User: What is the target, and where does the binder sit on it?

Reply: It is a protein from Alphaproteobacteria annotated as a peroxiredoxin, possibly a single domain of it. The site combines helical surface with neighbouring loops.

User: Here is the target: MIKNNLNIIIHSKFIDKIHYGLTLGTASKALDHDVILFFSMKSIYALTLDNENLGWTNLTTEDGASAHSFDKSLKDKNIVCFEELLQMCNELEIKFMICEMGLKFLNLNYSDLRKDIKLYDGGLITLLDNSENTNSRLLFI

And the starting minibinder: MKKKIKLSKKAQKIVKRARKLADKYKDEEEAYPLEEVIENVENGDPEAVEDFMNNFAAIRRIAKRLEKQ

Structure prediction before any mutation:
Amino acid sequence: MIKNNLNIIIHSKFIDKIHYGLTLGTASKALDHDVILFFSMKSIYALTLDNENLGWTNLTTEDGASAHSFDKSLKDKNIVCFEELLQMCNELEIKFMICEMGLKFLNLNYSDLRKDIKLYDGGLITLLDNSENTNSRLLFI
Amino acid sequence: MKKKIKLSKKAQKIVKRARKLADKYKDEEEAYPLEEVIENVENGDPEAVEDFMNNFAAIRRIAKRLEKQ
């Protein structure tokens, strides 16, 4: 029996778009679908860690608000904040994948990424191959 | 027409952890909405999934704050 899956390419560097991509992933995983979140280019900055500085805290919204201001707005409205949502994705065992081309473009190594999120092997071709069945959906954010 | 959902095993584990937190911090305001949402999620209400995520995050914030004291 082929299980439903949702593959999401997270391309955007904007924290509000990334937050919704994570939201889609958690909702789909709660429905017992397989989920891959593929961080393609500047979105990879959301997963960096440098001396306890979480990279998502340096991002901005589409409207130019800081990550801290965005997170505060979420909290004030009783909406799950960014770090909490990211940890829920991890707890649900959503598969995180990183674009190798994106790492190279940004001059990053896997060592620059936070270690508490397990990364799933494979790149863009692996993602596309995974997306080729009738129960697959592929989204670009 | 309201369609009921069945949670994945991983999501069911997260709901069990949320119950433990609601019990542990039952004197906090945030525990009561979480208890209600847990019941709705377990009854298969799809509208409760987002409310669950939000209220679970709220109780976790409280837990972190109190453990720092």

Reply: Every structure and outcome here is a computational prediction, and none comes from an assay. The starting design is the current lead, and each new design is made from the lead and compared with it.

User: What would you expect binder Arg61 to Gln to do to binding, if anything?

Reply: Probably weaken it. Arg61, in the binder's third helix, lies against the target's Lys75, forms a salt bridge with Glu84 and hydrogen-bonds to the Ile79 backbone. The variant has no reliable pose, but Gln is shorter and neutral, so reach and charge may both matter.

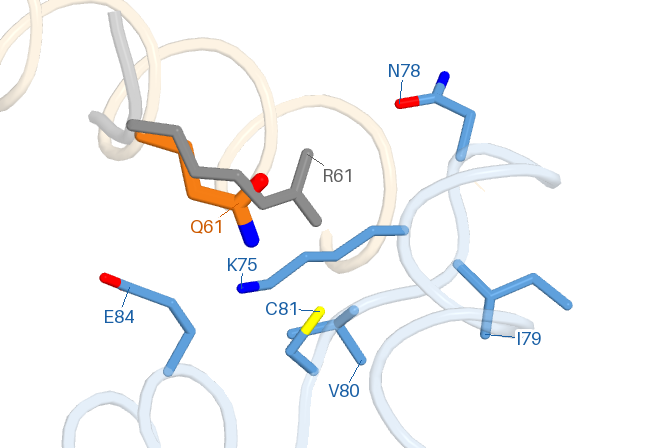
Arg61 to Gln near target Lys75, Ile79 and Glu84, with the old side chain gray, the new one orange and target residues blue. Here and below, any dashes link polar atoms that lie close in one sampled model; some don't hold up in repeat predictions, and the text doesn't count them.

User: Is the Asn54 to Ser variant predicted to bind more weakly than the current lead, or more strongly?

Reply: More weakly, the prediction says. Asn54, also in the third helix, rests against the target's Asn78 and Ile79 and hydrogen-bonds to the Val80 backbone. The variant cannot be placed with confidence; Ser may be too short to reach that loop.

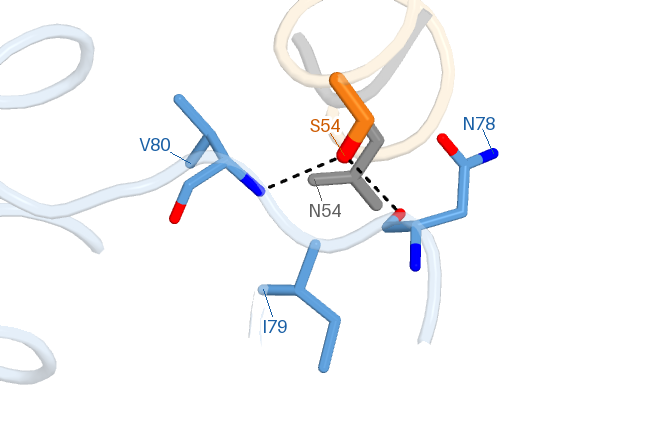
Asn54 to Ser beside target Asn78, Ile79 and Val80.

User: Estimate whether Ile5 to Leu, Ala11 to Ser, Glu50 to Ser and Arg61 to Leu together improve, impair or maintain binding.

Reply: They likely impair it severely, leaving the pose uncertain. In the lead, Ile5 meets the target's Leu31, Ala11 grazes Ala30 and Leu92, and Glu50 grazes Thr23. Leu cannot supply Arg61's salt bridge or side-chain hydrogen bond, which makes it a suspect, though the other mutations may contribute.

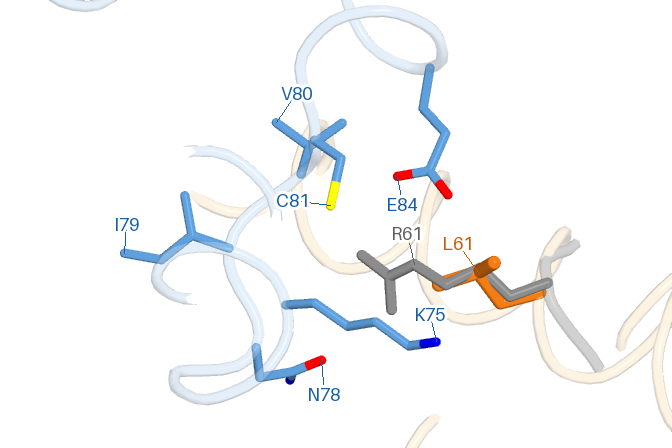
Arg61 to Leu, laid onto the lead's pose, near target Lys75, Ile79 and Glu84.

User: True or false: Leu7 to Ile, Ile14 to Tyr, Ala57 to Arg and Arg60 to Trp would cost the binder some predicted binding.

Reply: True, a large loss is predicted, with no dependable pose. In the lead, Leu7 brushes the target's Ala30, Ile14 contacts Glu91 and Leu92, Ala57 sits against Val80 and Glu84, and Arg60 pairs with Glu91. The bulkier replacements may crowd the interface, and Trp cannot form that salt bridge.

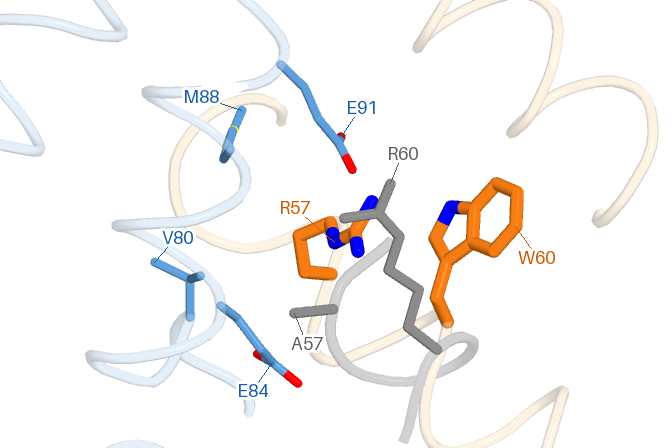
Ala57 to Arg and Arg60 to Trp near target Val80, Glu84, Met88 and Glu91.

User: What would you expect from Ser8 to Met, Lys16 to Glu, Glu42 to Asp and Met53 to Phe?

Reply: Probably weaker binding. Ser8, in the binder's opening loop, hydrogen-bonds to the backbone of the target's Lys29 and Ala30 and touches Asp32. Met53 contacts Met88, while Lys16 and Glu42 have no lasting partner. Losing the Ser8 hydroxyl could matter, but the pose is unresolved and no mutation is isolated.

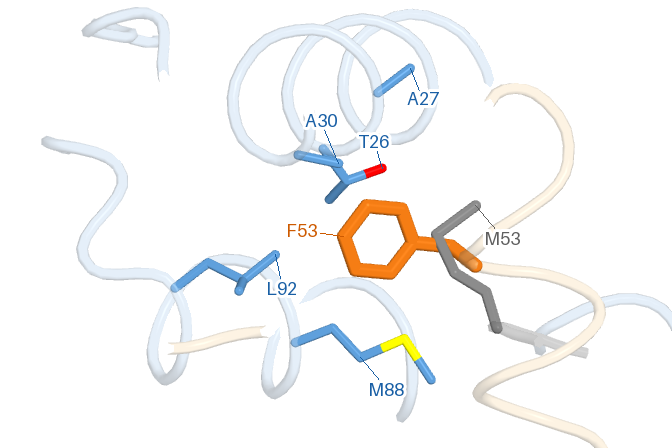
Met53 to Phe near target Thr26, Ala30, Met88 and Leu92.

User: Would a design with Lys4 to Pro, Ile14 to Met, Pro46 to Glu and Met53 to Phe be expected to bind more weakly or more strongly?

Reply: Much more strongly, by prediction, and it becomes the current lead with all four mutations. Where Met53 met only the target's Met88, Phe53 also reaches Thr26, Ala30 and Leu92; a broad ring plausibly suits this mostly nonpolar patch. Met14, in the first helix, keeps the Leu92 contact but drops Glu91. Positions 4 and 46 make no consistent contact before or after.

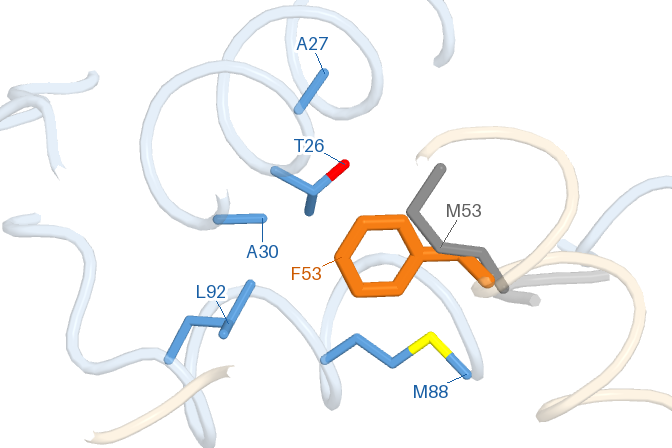
Met53 to Phe among target Thr26, Ala27, Ala30, Met88 and Leu92.

User: Do you estimate that Ser8 to Asn, Asn54 to Gly, Asn55 to Asp and Ala57 to Val improve, impair or maintain binding?

Reply: They likely impair it greatly, and no trustworthy pose emerges. Ser8 and Asn54 both hydrogen-bond to target backbone in the lead, so these mutations may disturb both ends of the interface. Val57 also adds bulk by the target's Val80 and Glu84, whereas Asn55 only brushed Asn78.

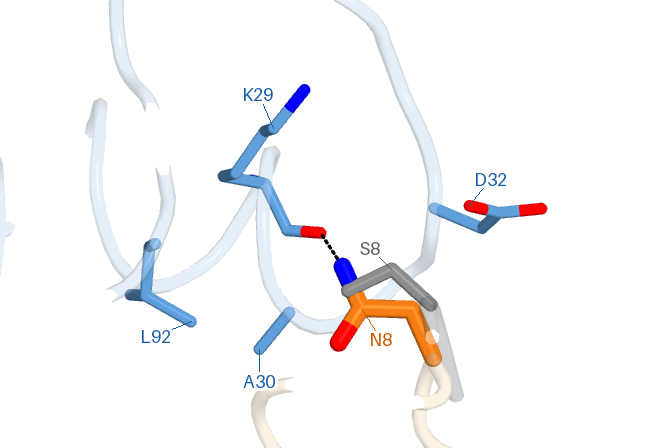
Ser8 to Asn near target Lys29, Ala30 and Asp32.

User: True or false: changing Phe53 back to Met alone is expected to cost binding.

Reply: True, much of the predicted binding is lost. Met still reaches the target's Thr26, Met88 and Leu92, but misses Ala30. This isolates position 53 as a major contributor to the current lead, probably because the rigid ring fills the patch better than a slender, flexible chain.

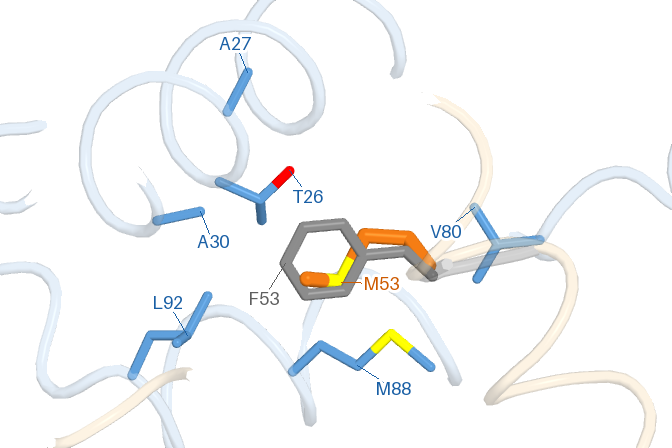
Phe53 to Met near target Thr26, Ala30, Met88 and Leu92.

User: What would you expect Lys10 to Gln to do?

Reply: Probably strengthen binding, so Gln10 joins the current lead. This first-helix position keeps its contacts with the target's Leu92 and Glu93, trading a salt bridge to Glu93 for a hydrogen bond. A neutral amide may be cheaper to strip of water, or better tolerated near the target's Lys29.

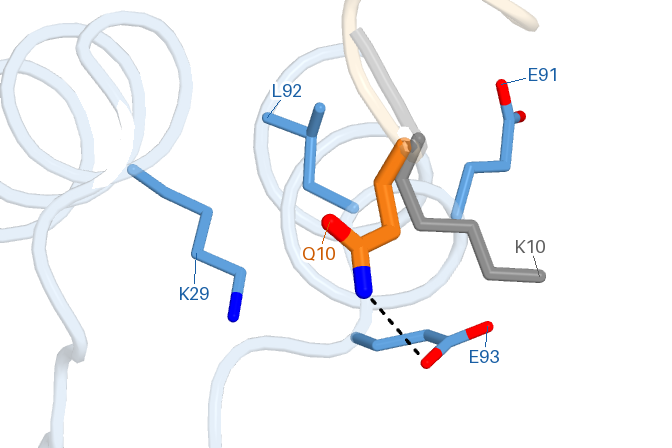
Lys10 to Gln near target Lys29, Leu92 and Glu93.

User: Is the Ile5 to Val variant predicted to bind more weakly or more strongly?

Reply: Probably neither; the predictions are roughly equal, and Ile5 stays. Neither residue holds a contact from this loop position now. Elsewhere, binder Arg17 loses its salt bridge to the target's Glu91 without evident cost.

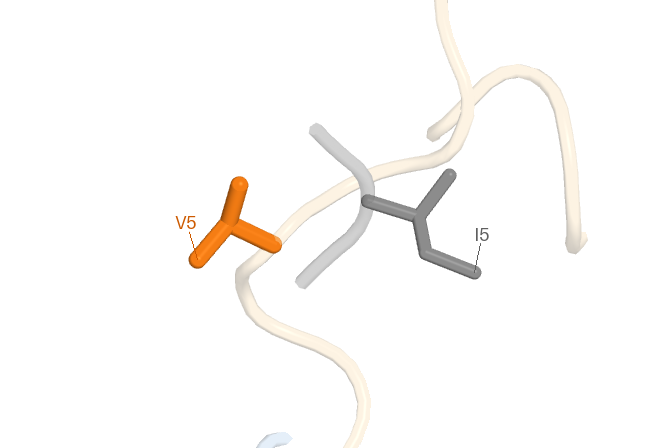
Ile5 to Val, with no target residue close enough to draw.

User: Estimate whether Ser8 to Asp, Ala11 to Ile, Arg17 to Lys and Asn54 to Met improve, impair or maintain binding.

Reply: They likely impair it heavily. Asp8 gains salt bridges to the target's Lys3 and Lys29, but loses the backbone hydrogen bonds and sits near the like-charged Asp32. Met54 loses the bond to Val80, and Lys17 lets go of Glu91. Ile11 still meets the target's Ala30, which gains binder Val49 but loses Phe53. The new salt bridges apparently cannot offset all this.

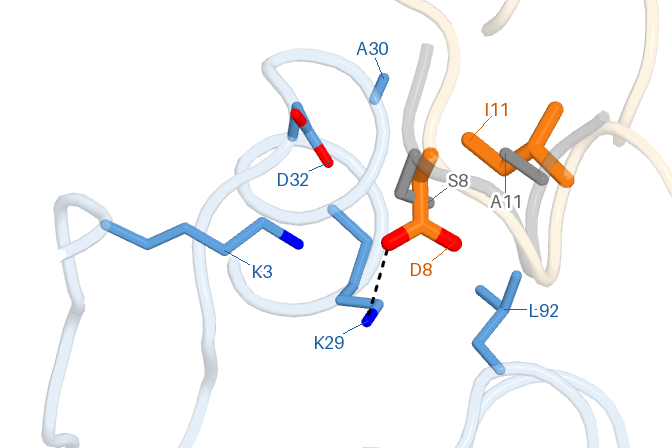
Ser8 to Asp and Ala11 to Ile near target Lys3, Lys29, Ala30 and Asp32.

User: True or false: Phe53 to Tyr would lower the computed binding.

Reply: True, the predicted loss is large. Tyr keeps the target's Thr26, Met88 and Leu92 and adds a hydrogen bond to the Thr26 backbone, but loses Ala30. Binder Arg61 also sits less closely against Glu84. Accommodating the hydroxyl may shift the ring, so an extra hydrogen bond need not help.

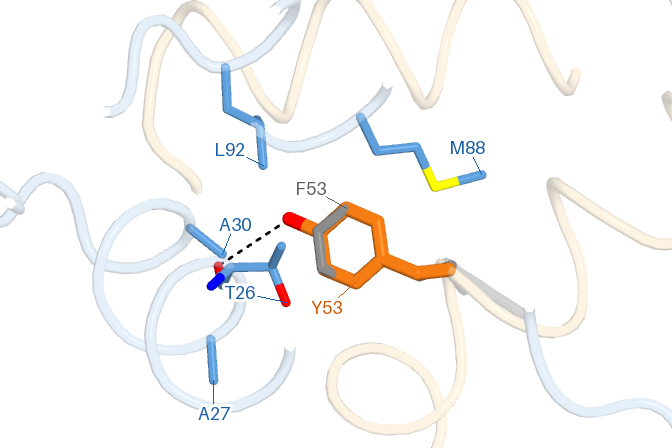
Phe53 to Tyr near target Thr26, Ala30, Met88 and Leu92.

User: What would you expect from Ala11 to Val, Arg17 to Lys, Glu46 to Met and Arg60 to His?

Reply: Probably much weaker binding. His60 loses the salt bridge to the target's Glu91, though Lys17 keeps its own. Val11 still touches Ala30, and Met46 adds Ala30 to the Leu31 contact that Glu46 makes in this lead. Meanwhile Phe53 leaves Ala30 and Ser8 loses its backbone bond there, hinting at a shifted fit that a new bond from binder Asn55 to target Asn78 does not rescue.

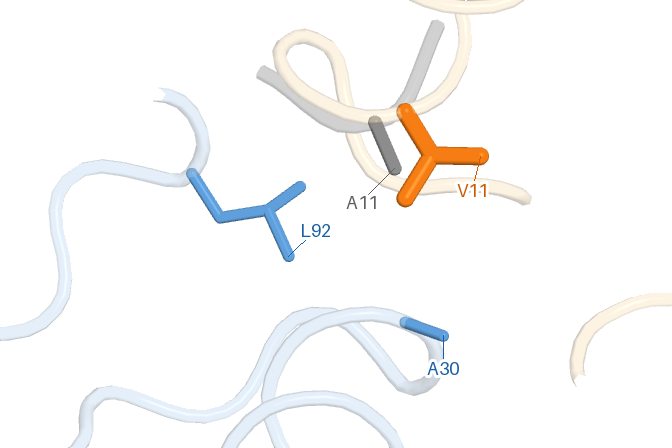
Ala11 to Val beside target Ala30 and Leu92.

User: With Ser8 to Ile and Gln10 to Lys, would the modelled binding be weaker or stronger?

Reply: Far weaker, most likely, and the pose is uncertain. Lys10 undoes the earlier gain at the target's Glu93, but earlier leads docked well with it. That points to Ile8, which is branched and has no hydroxyl for the Lys29 backbone.

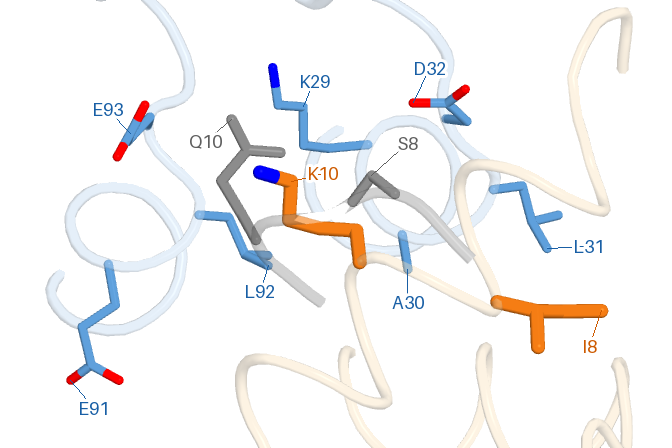
Ser8 to Ile and Gln10 to Lys, laid onto the lead's pose, near target Lys29, Ala30, Asp32 and Glu93.

User: Estimate whether Lys6 to Leu improves, impairs or maintains binding.

Reply: It likely maintains it, and the lead keeps Lys6. Either residue only skims the target's Ala30, Leu31 and Asp32, so this loop side chain seems to matter little.

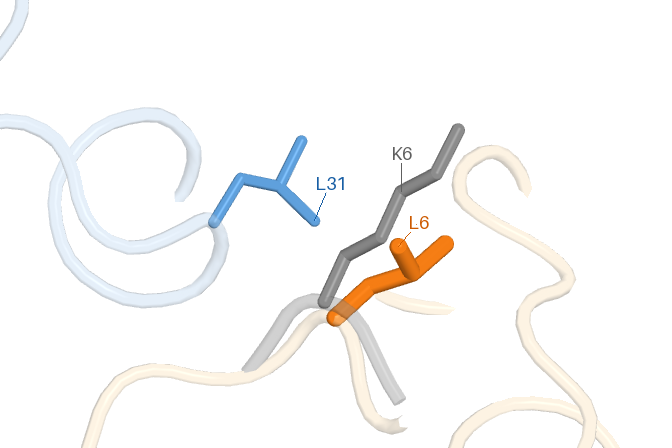
Lys6 to Leu near target Leu31.

User: True or false: Leu7 to Phe, Ala11 to Met, Arg17 to Lys and Glu46 to Ser are expected to cost binding.

Reply: False; predicted binding is about the same, and the lead stands. Phe7 settles against the target's Ala30, which Leu7 only grazed, Met11 keeps that contact, and Gln10 gains Lys29. Lys17 loses Glu91, Ser46 loses Leu31, and Phe53 loses Ala30. The changes may cancel, and evidently separating Phe53 from Ala30 is not always costly.

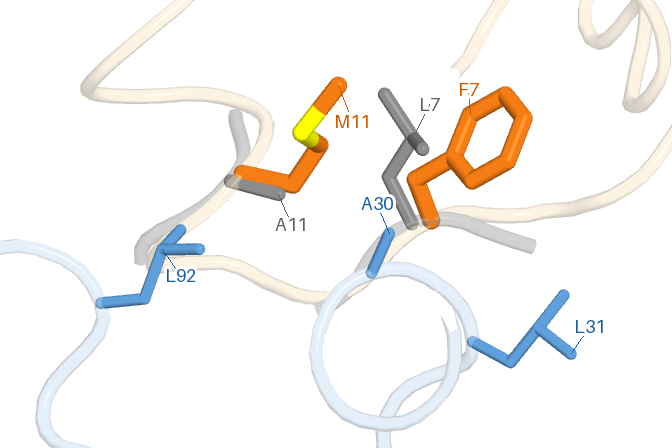
Leu7 to Phe and Ala11 to Met near target Ala30, Leu31 and Leu92.

User: What would you expect from Leu7 to Tyr, Glu46 to Asp, Phe53 to Tyr and Asn55 to Phe?

Reply: Probably much weaker binding. Tyr53 leaves the nonpolar patch for the target's Thr23, and Arg61 again loosens against Glu84. Tyr7 merely brushes Ala30, while Asp46 and Phe55 lose touch with Leu31 and Asn78 respectively. Tyr53 was damaging alone, so it could explain much of this.

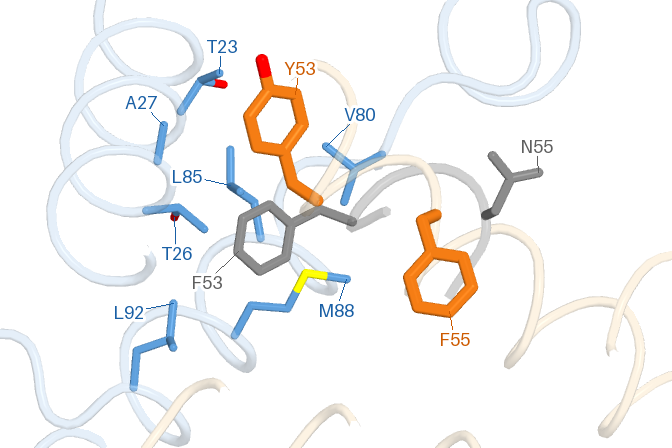
Phe53 to Tyr and Asn55 to Phe, with target Thr23, Thr26, Met88 and Leu92.

User: Is the variant with Glu50 to Val and Phe56 to Leu predicted to bind more weakly or more strongly?

Reply: More strongly, most likely, and both mutations enter the current lead. In the third helix, Leu56 keeps Phe56's contact with the target's Met88, and Val50 grazes Ala27 as well as Thr23. Binder Val49 gains Leu31, while Arg17 loses Glu91. Shedding a charge near nonpolar surface or trimming the ring could let the helix settle, but neither mutation is tested alone.

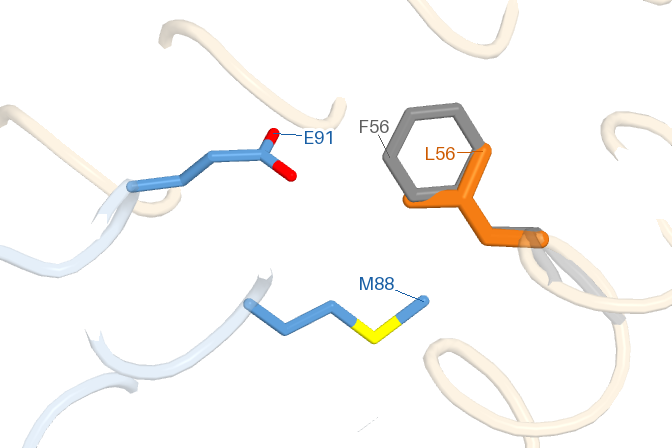
Phe56 to Leu near target Met88 and Glu91.

User: Which design is best overall?

Reply: That last one, predicted to bind far better than the start, with a confidently modelled interface. It carries Lys4 to Pro, Lys10 to Gln, Ile14 to Met, Pro46 to Glu, Glu50 to Val, Met53 to Phe and Phe56 to Leu.

Its sequence is: MKKPIKLSKQAQKMVKRARKLADKYKDEEEAYPLEEVIENVENGDEEAVVDFFNNLAAIRRIAKRLEKQ

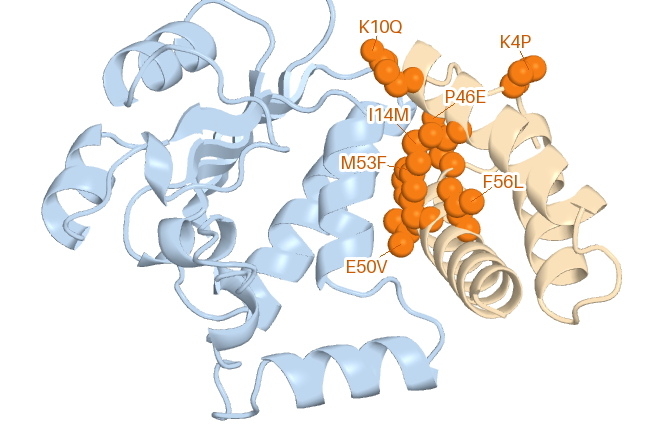
The whole final complex, with the target pale blue, the binder pale orange and side chains that differ from the start as orange spheres.

User: So what does this target want from a binder?

Reply: The predictions favor a nonpolar centre, with binder Phe53 spanning the target's Thr26, Ala30, Met88 and Leu92. Met14 and Leu56 flank it at Met88, Val49 meets Leu31, and small Ala57 sits against Val80.

Around that centre they favor well-placed polar groups: Asn54 for the target's Val80 backbone, long, positive Arg61 for Glu84 and the Ile79 backbone, and neutral Gln10 for Glu93. Ser8 at the Lys29 and Ala30 backbone and Arg60 at Glu91 also look worth keeping, although they change only alongside other mutations. Binder positions 5 and 6 tolerate the swaps tried, and Arg17's salt bridge seems dispensable.

The predictions argue against Met or Tyr at 53, Lys at 10, and shortening Asn54 or neutralizing Arg61. More tentatively, they disfavor larger side chains at 8 and 57.